The target is the UPF0231 protein in the hemN 3' region of Mannheimia haemolytica.

Target sequence: MEYQFTHSIHGVVAKCSMDHEAFARWLNAEITENPSQLAPIFAEIEKCRAAFPNHYECVFEGREYSLYFDYDEVMAKANNLDAAFDDEEMEEGFQFYNEESIAFCGLDDFEKFLKAYQHFVQTYH

Starting antibody Fv, with VH and VL each numbered sequentially: VH: QITLKESGPTLVKPTQTLTLTCTFSGFSLTELYVYDSWIRQPPGKALEWLASILGKVEKEYNPSLKSRLTVTKDTSKNQVVLTMTNMDPVDTATYYCARMSKDGFEYWGQGTLVTVSS VL: DIQMTQSPSSLSTSVGDRVTITCRASQDIKKYLAWYQQKPGKAPKLLIYDASSLYSGVASRFSGSGSGTDFTFTISSLQPEDVATYFCQQLRTKPPTFGQGTKLEIK

Modelled complex:
Amino acid sequence: MEYQFTHSIHGVVAKCSMDHEAFARWLNAEITENPSQLAPIFAEIEKCRAAFPNHYECVFEGREYSLYFDYDEVMAKANNLDAAFDDEEMEEGFQFYNEESIAFCGLDDFEKFLKAYQHFVQTYH
Amino acid sequence: QITLKESGPTLVKPTQTLTLTCTFSGFSLTELYVYDSWIRQPPGKALEWLASILGKVEKEYNPSLKSRLTVTKDTSKNQVVLTMTNMDPVDTATYYCARMSKDGFEYWGQGTLVTVSS
Amino acid sequence: DIQMTQSPSSLSTSVGDRVTITCRASQDIKKYLAWYQQKPGKAPKLLIYDASSLYSGVASRFSGSGSGTDFTFTISSLQPEDVATYFCQQLRTKPPTFGQGTKLEIK
Repeated sequence: MEYQFTHSIHGVVAKCSMDHEAFARWLNAEITENPSQLAPIFAEIEKCRAAFPNHYECVFEGREYSLYFDYDEVMAKANNLDAAFDDEEMEEGFQFYNEESIAFCGLDDFEKFLKAYQHFVQTYH
Repeated sequence: QITLKESGPTLVKPTQTLTLTCTFSGFSLTELYVYDSWIRQPPGKALEWLASILGKVEKEYNPSLKSRLTVTKDTSKNQVVLTMTNMDPVDTATYYCARMSKDGFEYWGQGTLVTVSS
Repeated sequence: DIQMTQSPSSLSTSVGDRVTITCRASQDIKKYLAWYQQKPGKAPKLLIYDASSLYSGVASRFSGSGSGTDFTFTISSLQPEDVATYFCQQLRTKPPTFGQGTKLEIK
């Protein structure tokens, strides 16, 4: 997973590689205005690590994106899909995703992503 | 070229658990936003969808069979695994793995016939 | 579950003939219907998606039409290699469901 942080007039903006873009979108939507939410996320990373290889799962529901922890894998997923204006398709059928609406990474890669964000914010404050 | 291949037992006794493996080749499973699916066809009957998996955690099951089915994915081995408990002679069918997009089931394995008999 | 009903159940016709198969859904599925070909002992092959769109690499003699609940699959000029069973499948609502098929034979 590759990522980049930049400043904008609205704060820090994250971008990720194409296969991981949903993680950047989650960070920009859920964390940059509520950075206190990182502490419980780091706590869950440690719980996942301590439980492995036993099953452990947790969900962080956001406004636009949610995080799902399951064993040693993290998923970021859009809560509402822009691919269909027809709510009937979203409620009754399969949800069809793309790289902007869903992404997966390993627990260690996700932690590195979050630590890199914190370092950028602290360094360029 | 994407290829899918089903492997597992061809004969199962009633009440036993069936485990089938679908092995993908010719592409990487890094495209985790598509559904990998299991579908069966009893001899001379219609296809019946069993389960689909998106990534490792998003699982969908046929409601009529949900209590008997488990689907998992191992991206390091390029494999999707179906487990079906409490097999019965009516479960005798050809079992296919397939990859689904919004257009339908685009890629299919060759199928494996599973016979459930005493 | 959405029931898919195909007609006819079997059809025997001559090379060069126009073949028409119909599929009816028990509920509105808009355009979200696919057509498949299955030859004996083989996996299904996707021919048509979104009711009328030809899948990549599929011969142009195959076509589909319809929306809502009533759908038609057509072979404009039957070829010997088209002997197979054909079925529709809806992808609007979980579970995805298949028609029971139409067996096509040559006289």

All structures and binding outcomes here are a model's predictions, and none has been measured in an assay.

## VH Y33H/S101F

The double mutant VH Y33H/S101F underperforms the starting sequence in silico. VH Tyr33, in CDR-H1, originally rests against target Tyr97 and Asn98, while VH Ser101, in CDR-H3, only grazes target Phe96. Histidine offers a smaller ring and phenylalanine needs much more room than serine, so either could disturb the fit. The model cannot place the mutant reliably, which leaves the cause open.

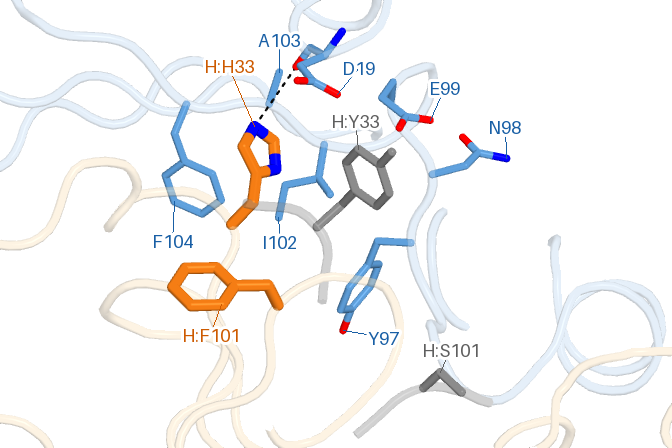
VH Y33H/S101F, with old side chains in gray, new ones in orange and target residues, including Tyr97 and Asn98, in blue. In every panel, a dashed line is a polar contact in that particular model; some don't hold up in repeat predictions, and the text doesn't count them.

## VL K94S

Predicted binding is weaker with VL K94S. In the parent sequence, this CDR-L3 lysine lies against target Gly93 and Phe94 and shares a backbone-to-backbone hydrogen bond with target Glu92. Serine could in principle keep that bond, so the loss may reflect the packing surface of lysine's long side chain, though the mutant's pose is uncertain.

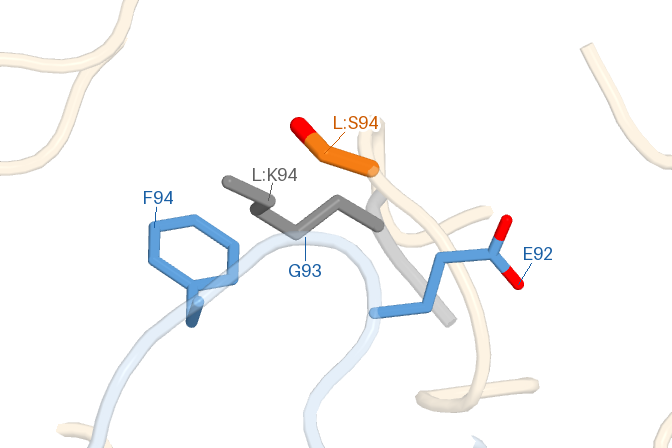
VL K94S beside target Glu92, Gly93 and Phe94.

## VH S52D/VL R92S

VH S52D/VL R92S comes out behind in the prediction. VH Ser52, in CDR-H2, touches target Phe94 in the parent sequence, and VL Arg92, in CDR-L3, forms a salt bridge with target Glu88. The mutations put a negative charge beside a hydrophobic ring and remove a positive one from beside a glutamate. Both are plausible costs, but there is no dependable structure to check them against.

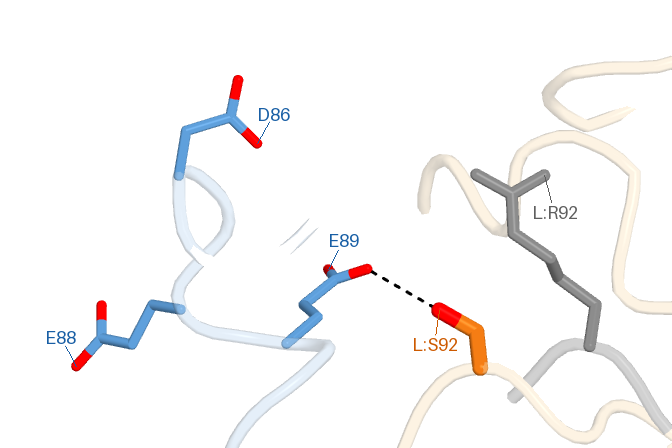
VL R92S with target Asp86, Glu88 and Glu89.

## VH L54I

Computed binding goes down with VH L54I. The CDR-H2 leucine sits against target Tyr97 and Ile102. Isoleucine is the same size but branches closer to the backbone, which may fit less well in the loop as it stands. Its own contacts cannot be assigned with confidence.

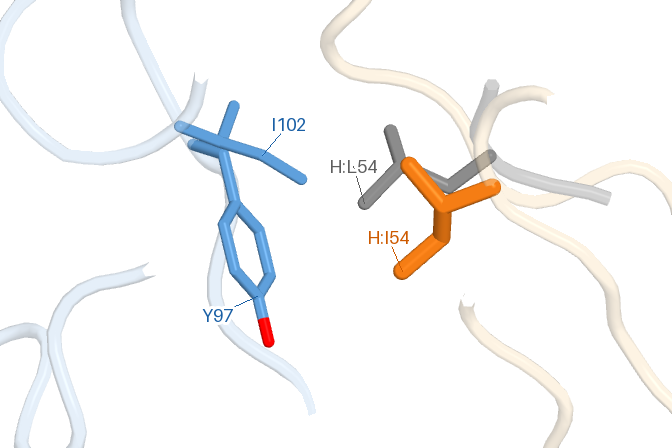
VH L54I next to target Tyr97 and Ile102.

## VH L54I/G55H

VH L54I/G55H outperforms the parent sequence in silico, and both mutations are carried forward. VH Ile54 keeps the contact with target Tyr97 but loses Ile102, and VH His55, like the glycine before it, only brushes target Phe104.

More changes nearby. VH Lys56 now meets target Phe104, and VH Val57 trades target Asp70 for Tyr97 and Ile102. VH Ser52 eases away from target Phe94, and VH Glu58 loses its salt bridge to target Lys77. Since L54I alone is unfavorable, G55H makes the difference in this pairing. Its direct contacts don't explain why, but replacing a flexible glycine may favor a different shape of CDR-H2.

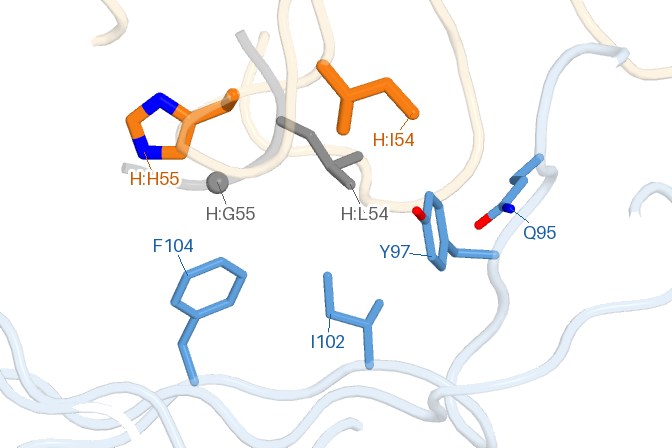
VH L54I/G55H with target Gln95, Tyr97, Ile102 and Phe104.

## VH Y33W/VL L91I

Predicted binding is much weaker for VH Y33W/VL L91I than for the new parent sequence. Before mutation, VH Tyr33 contacts target Tyr97 and Asn98, and VL Leu91, in CDR-L3, contacts target Phe94. A larger ring or a relocated branch could crowd these sites, but the model settles on no reliable arrangement.

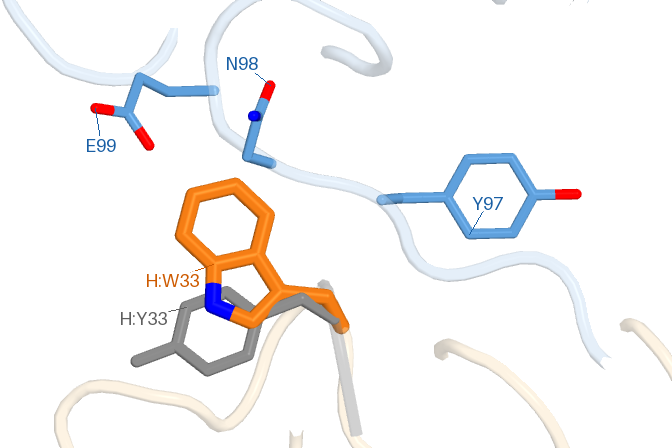
VH Y33W, laid onto the parent sequence's pose, near target Tyr97, Asn98 and Glu99.

## VH Y33M/M100I

VH Y33M/M100I is computed to be unfavorable. It removes the ring that lies on target Tyr97 and Asn98, along with the CDR-H3 methionine that touches target Phe94 and Phe96. Flexible methionine may adapt to those phenylalanines better than a shorter, branched isoleucine can. With paired mutations and an uncertain pose, that remains a guess.

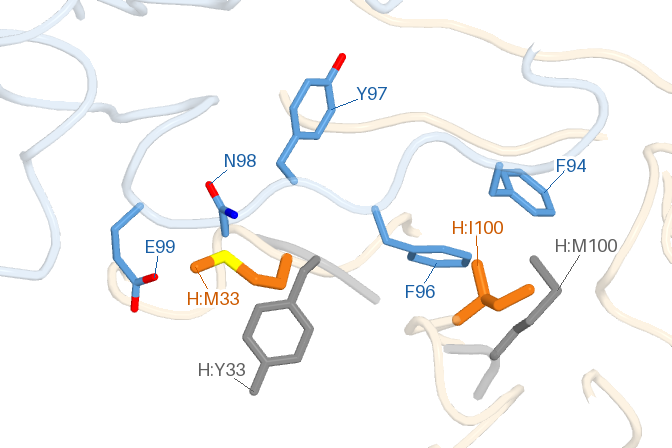
VH Y33M/M100I with target Phe94, Phe96, Tyr97 and Asn98.

## VH L32Y/S101R

Computed binding drops sharply with VH L32Y/S101R. In the parent sequence, VH Leu32 of CDR-H1 leans on target Phe104, and VH Ser101 hardly reaches target Phe96. Both replacements bring extra bulk and a polar or charged tip toward hydrophobic rings. That may be a poor match, although the new side chains cannot be located with any certainty.

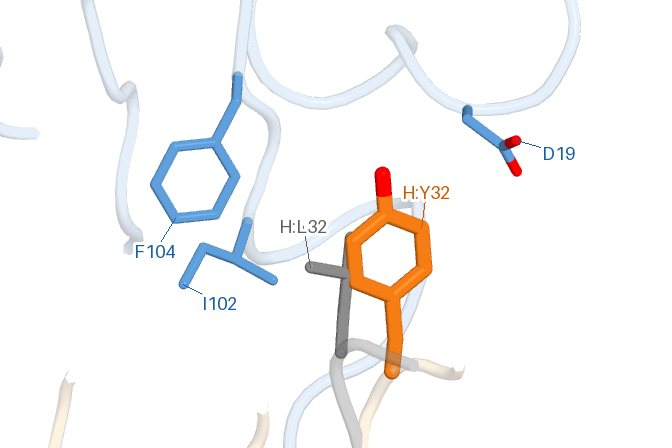
VH L32Y, overlaid on the parent sequence's pose, with target Asp19, Ile102 and Phe104.

## VH Y35R/S52T

VH Y35R/S52T comes out far behind in the prediction. VH Tyr35, in CDR-H1, lies along target Phe94, Gln95 and Phe96 and hydrogen-bonds to the Gln95 backbone, while VH Ser52 just skims Phe94. Arginine can donate hydrogen bonds, but it replaces a neutral ring with a charge in aromatic surroundings. Threonine's extra methyl group could also contribute, and no trustworthy pose emerges.

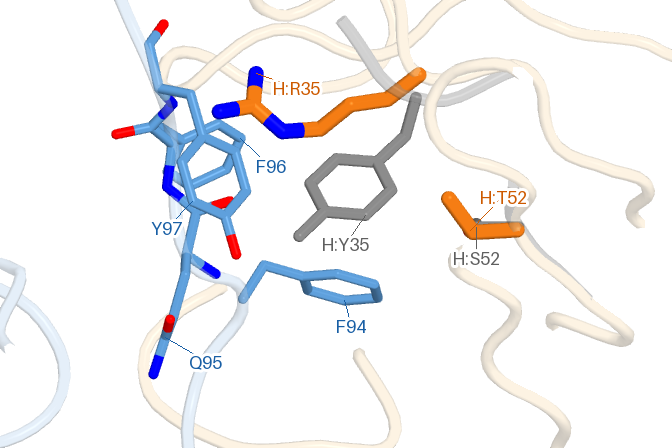
VH Y35R/S52T, placed on the parent sequence's pose, beside target Phe94, Gln95, Phe96 and Tyr97.

## VH Y33F/VL K94D

The mutant VH Y33F/VL K94D underperforms by a wide margin in silico. The VH mutation takes the hydroxyl off the ring beside target Tyr97 and Asn98. The VL mutation shortens the side chain and reverses its charge next to target Glu92, Gly93 and Phe94. Repulsion from Glu92 is a reasonable suspect, but the complex is not confidently modelled and neither mutation is tested alone.

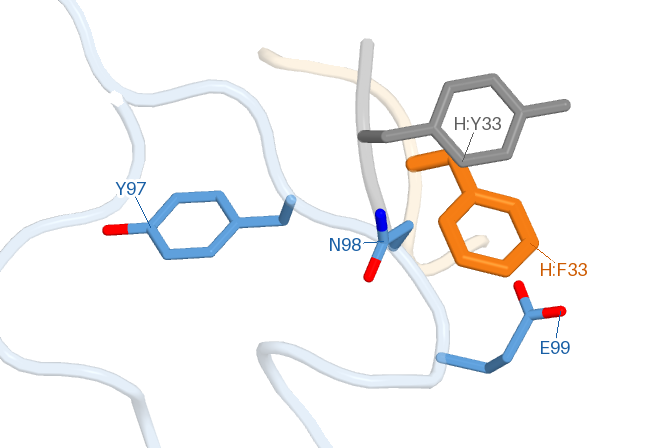
VH Y33F near target Tyr97, Asn98 and Glu99.

## VH Y33R/E58L

Predicted binding is stronger with VH Y33R/E58L, which becomes the parent sequence. VH Arg33 keeps tyrosine's contacts with target Tyr97 and Asn98 and extends to Glu99 and Ile102. It also forms a salt bridge with target Asp19 and hydrogen bonds to the backbones of Asp19, Asn98 and Ile102.

In CDR-H2, VH Leu58 gives up glutamate's hydrogen bond to target Tyr97 and instead nestles against Met75, Lys77 and Tyr97. VH His55 engages target Glu73 and Phe104, while VH Lys56 and Val57 shed some packing. Arginine's long stem and hydrogen-bonding tip seem suited to the first site, and leucine to the nonpolar surface of the second, so either mutation or both may account for the gain.

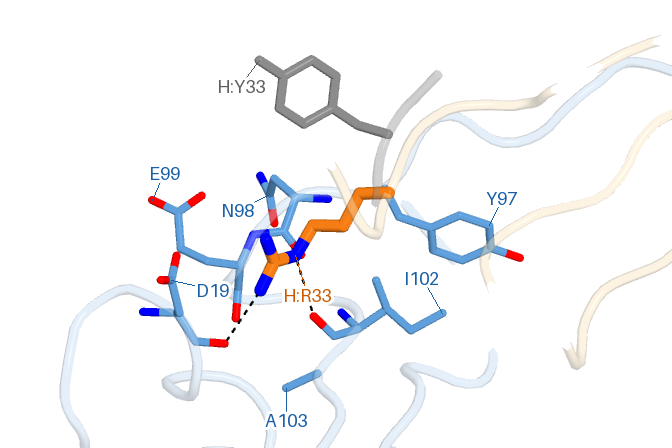
VH Y33R among target Asp19, Tyr97, Asn98, Glu99 and Ile102.

## VH Y35K/VL Y32V

VH Y35K/VL Y32V is computed to be strongly unfavorable. Both tyrosines combine packing with a hydrogen bond in the parent sequence: VH Tyr35 along target Phe94 to Phe96, and VL Tyr32, in CDR-L1, at target Glu89. Lysine lacks the ring, and valine lacks both ring and hydroxyl. Losing those dual roles probably matters, though the mutant's placement is unresolved.

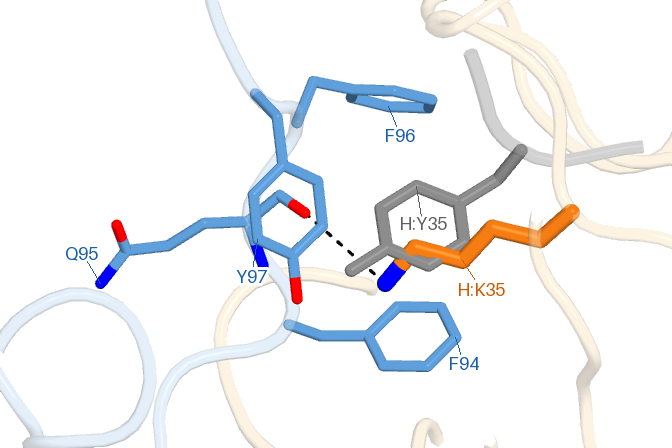
VH Y35K with target Phe94, Gln95, Phe96 and Tyr97.

## VH V57L

Computed binding goes up substantially with VH V57L, and the mutation joins the parent sequence. Valine at this CDR-H2 position reaches only target Met75, whereas leucine fits against Phe69, Asp70, Glu73, Val74 and Met75.

Around it, VH Ser52 regains target Phe94, VH Ile54 picks up target Phe104, and VH Lys56 swaps a salt bridge with target Glu73 for one with Asp70. VH His55 loses its hydrogen bond to target Glu73, and VH Tyr35 its packing against target Gln95. Here a single mutation is responsible, probably because the longer side chain fills space along the target's strands that valine leaves empty.

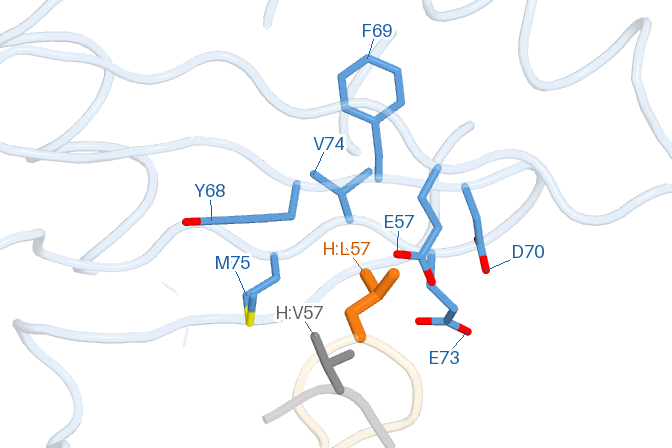
VH V57L beside target Phe69, Asp70, Glu73, Val74 and Met75.

## VH R33N/K102L

VH R33N/K102L falls behind the parent sequence in the prediction. VH Asn33 makes only glancing contact with target Phe96 and Tyr97, losing arginine's salt bridge to Asp19, its backbone hydrogen bonds and its broad packing. In CDR-H3, VH Leu102 touches target Phe96 as lysine did, but VH Met100 loses that ring, while elsewhere VH Leu32 gains target Phe104. Asparagine's short reach is a plausible explanation, though K102L may share the cost.

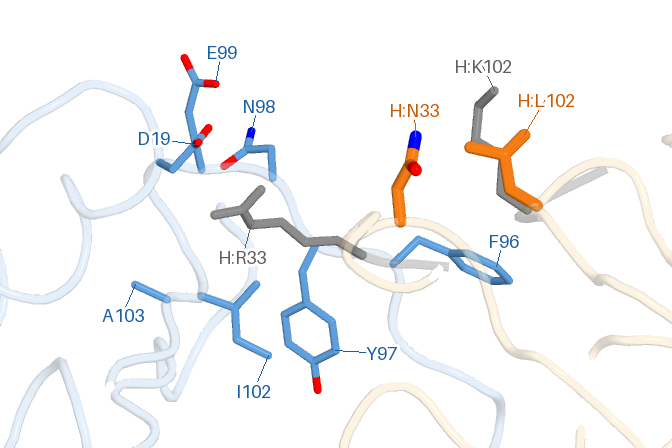
VH R33N/K102L with target Asp19, Phe96, Tyr97 and Ile102.

## VH K56M

With VH K56M, predicted binding is far weaker. The CDR-H2 lysine forms salt bridges with target Asp70 and Asp72 and lies against Glu73, while methionine finds no lasting contact. Other contacts shift too, with VH Arg33 gaining a salt bridge to target Glu99 but losing its backbone hydrogen bonds. Because methionine is also long and flexible, the result suggests that this acidic patch needs the positive charge.

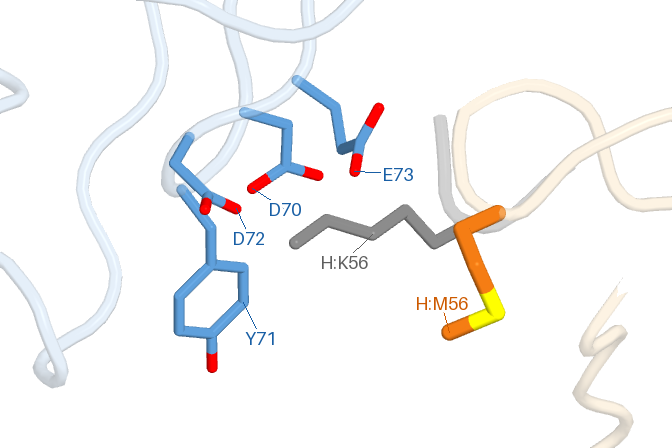
VH K56M next to target Asp70, Tyr71, Asp72 and Glu73.

## VH H55M

VH H55M underperforms in silico. Methionine touches target Glu73 and Phe104 just as histidine does, so the local contacts don't explain the result. The pose shifts, however, and despite some new contacts, VH Arg33 loses its hydrogen bond to the target Asp19 backbone and its packing against Asn98 and Glu99. The rigid histidine ring may help set the antibody's orientation.

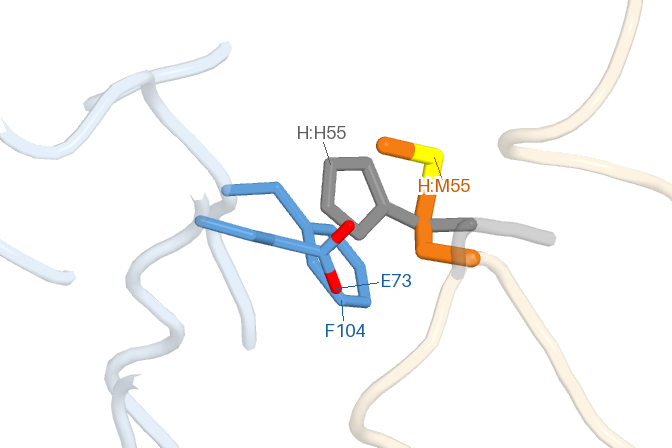
VH H55M with target Glu73 and Phe104.

## VH L57H/VL P96N

Computed binding falls steeply for VH L57H/VL P96N. VH His57 leaves leucine's site around target Phe69 and Met75 and meets Glu57 and Tyr68 instead. VH Ile54 also loses target Phe104. In CDR-L3, VL Asn96 keeps proline's contact with target Phe94. A polar ring may be a poor substitute for leucine, but removing proline could also loosen the VL loop, and this mutant cannot separate the effects.

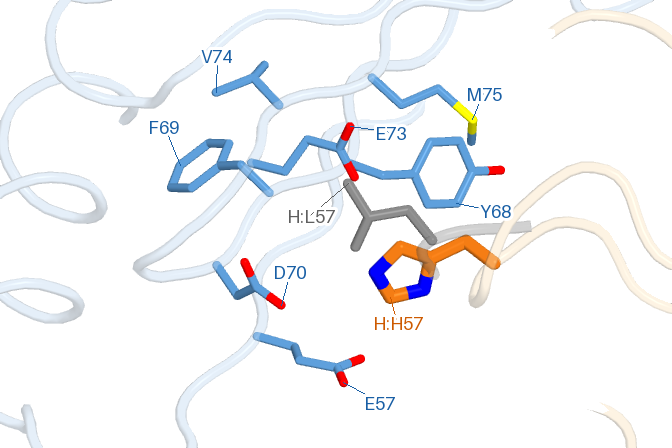
VH L57H among target Glu57, Tyr68, Phe69 and Met75.

## The overall best sequence

The highest-ranked variant carries VH Y33R/L54I/G55H/V57L/E58L, with VL unchanged. Its predicted binding is far stronger than that of the starting sequence, and its interface is modelled with confidence.

Final sequence: VH: QITLKESGPTLVKPTQTLTLTCTFSGFSLTELRVYDSWIRQPPGKALEWLASIIHKLLKEYNPSLKSRLTVTKDTSKNQVVLTMTNMDPVDTATYYCARMSKDGFEYWGQGTLVTVSS VL: DIQMTQSPSSLSTSVGDRVTITCRASQDIKKYLAWYQQKPGKAPKLLIYDASSLYSGVASRFSGSGSGTDFTFTISSLQPEDVATYFCQQLRTKPPTFGQGTKLEIK

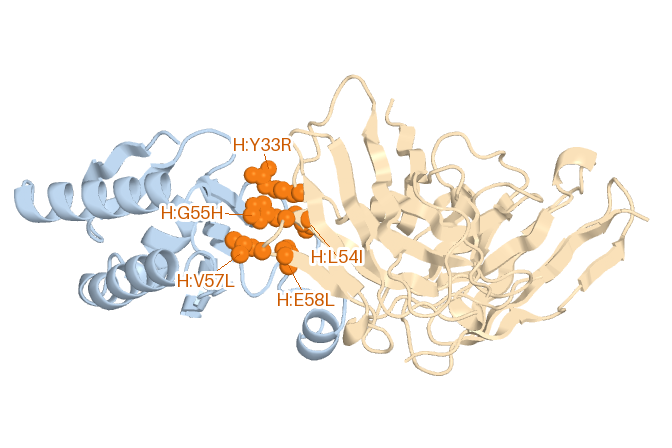
The whole final complex, with the target in pale blue, the binder in pale orange and side chains that differ from the start as orange spheres.

## What this target wants from a binder

The predictions favor an aromatic and hydrophobic cradle for the target's Phe94 and Phe96. VH Tyr35 and Met100 touch both rings, and VH Trp49, VL Leu91 and VL Pro96 help enclose Phe94. VH Tyr35 and VL Lys94 add hydrogen bonds to the backbone of the same target loop.

They also favor long, positive side chains facing the target's acidic residues: VH Lys56 at Asp70 and Asp72, VH Arg33 at Asp19, and VL Lys30 and Arg92 at Glu89. The evidence is clearest for VH Lys56, since VH position 33 is only ever changed alongside another.

In CDR-H2, the model prefers leucine at VH position 57, against the target's strands, and histidine at VH position 55, by target Glu73 and Phe104. VH Ile54 and Leu58 add hydrophobic contact with target Tyr97, although isoleucine comes out ahead only in the company of VH His55.

The changes to avoid, as computed, are removing the charge at VH Lys56, shortening VH Leu57 or VL Lys94, and trading the VH His55 ring for a flexible chain. On the less direct evidence of paired mutations, the predictions also favor keeping VH position 57 nonpolar and keeping charges out of VH positions 35 and 52, beside target Phe94.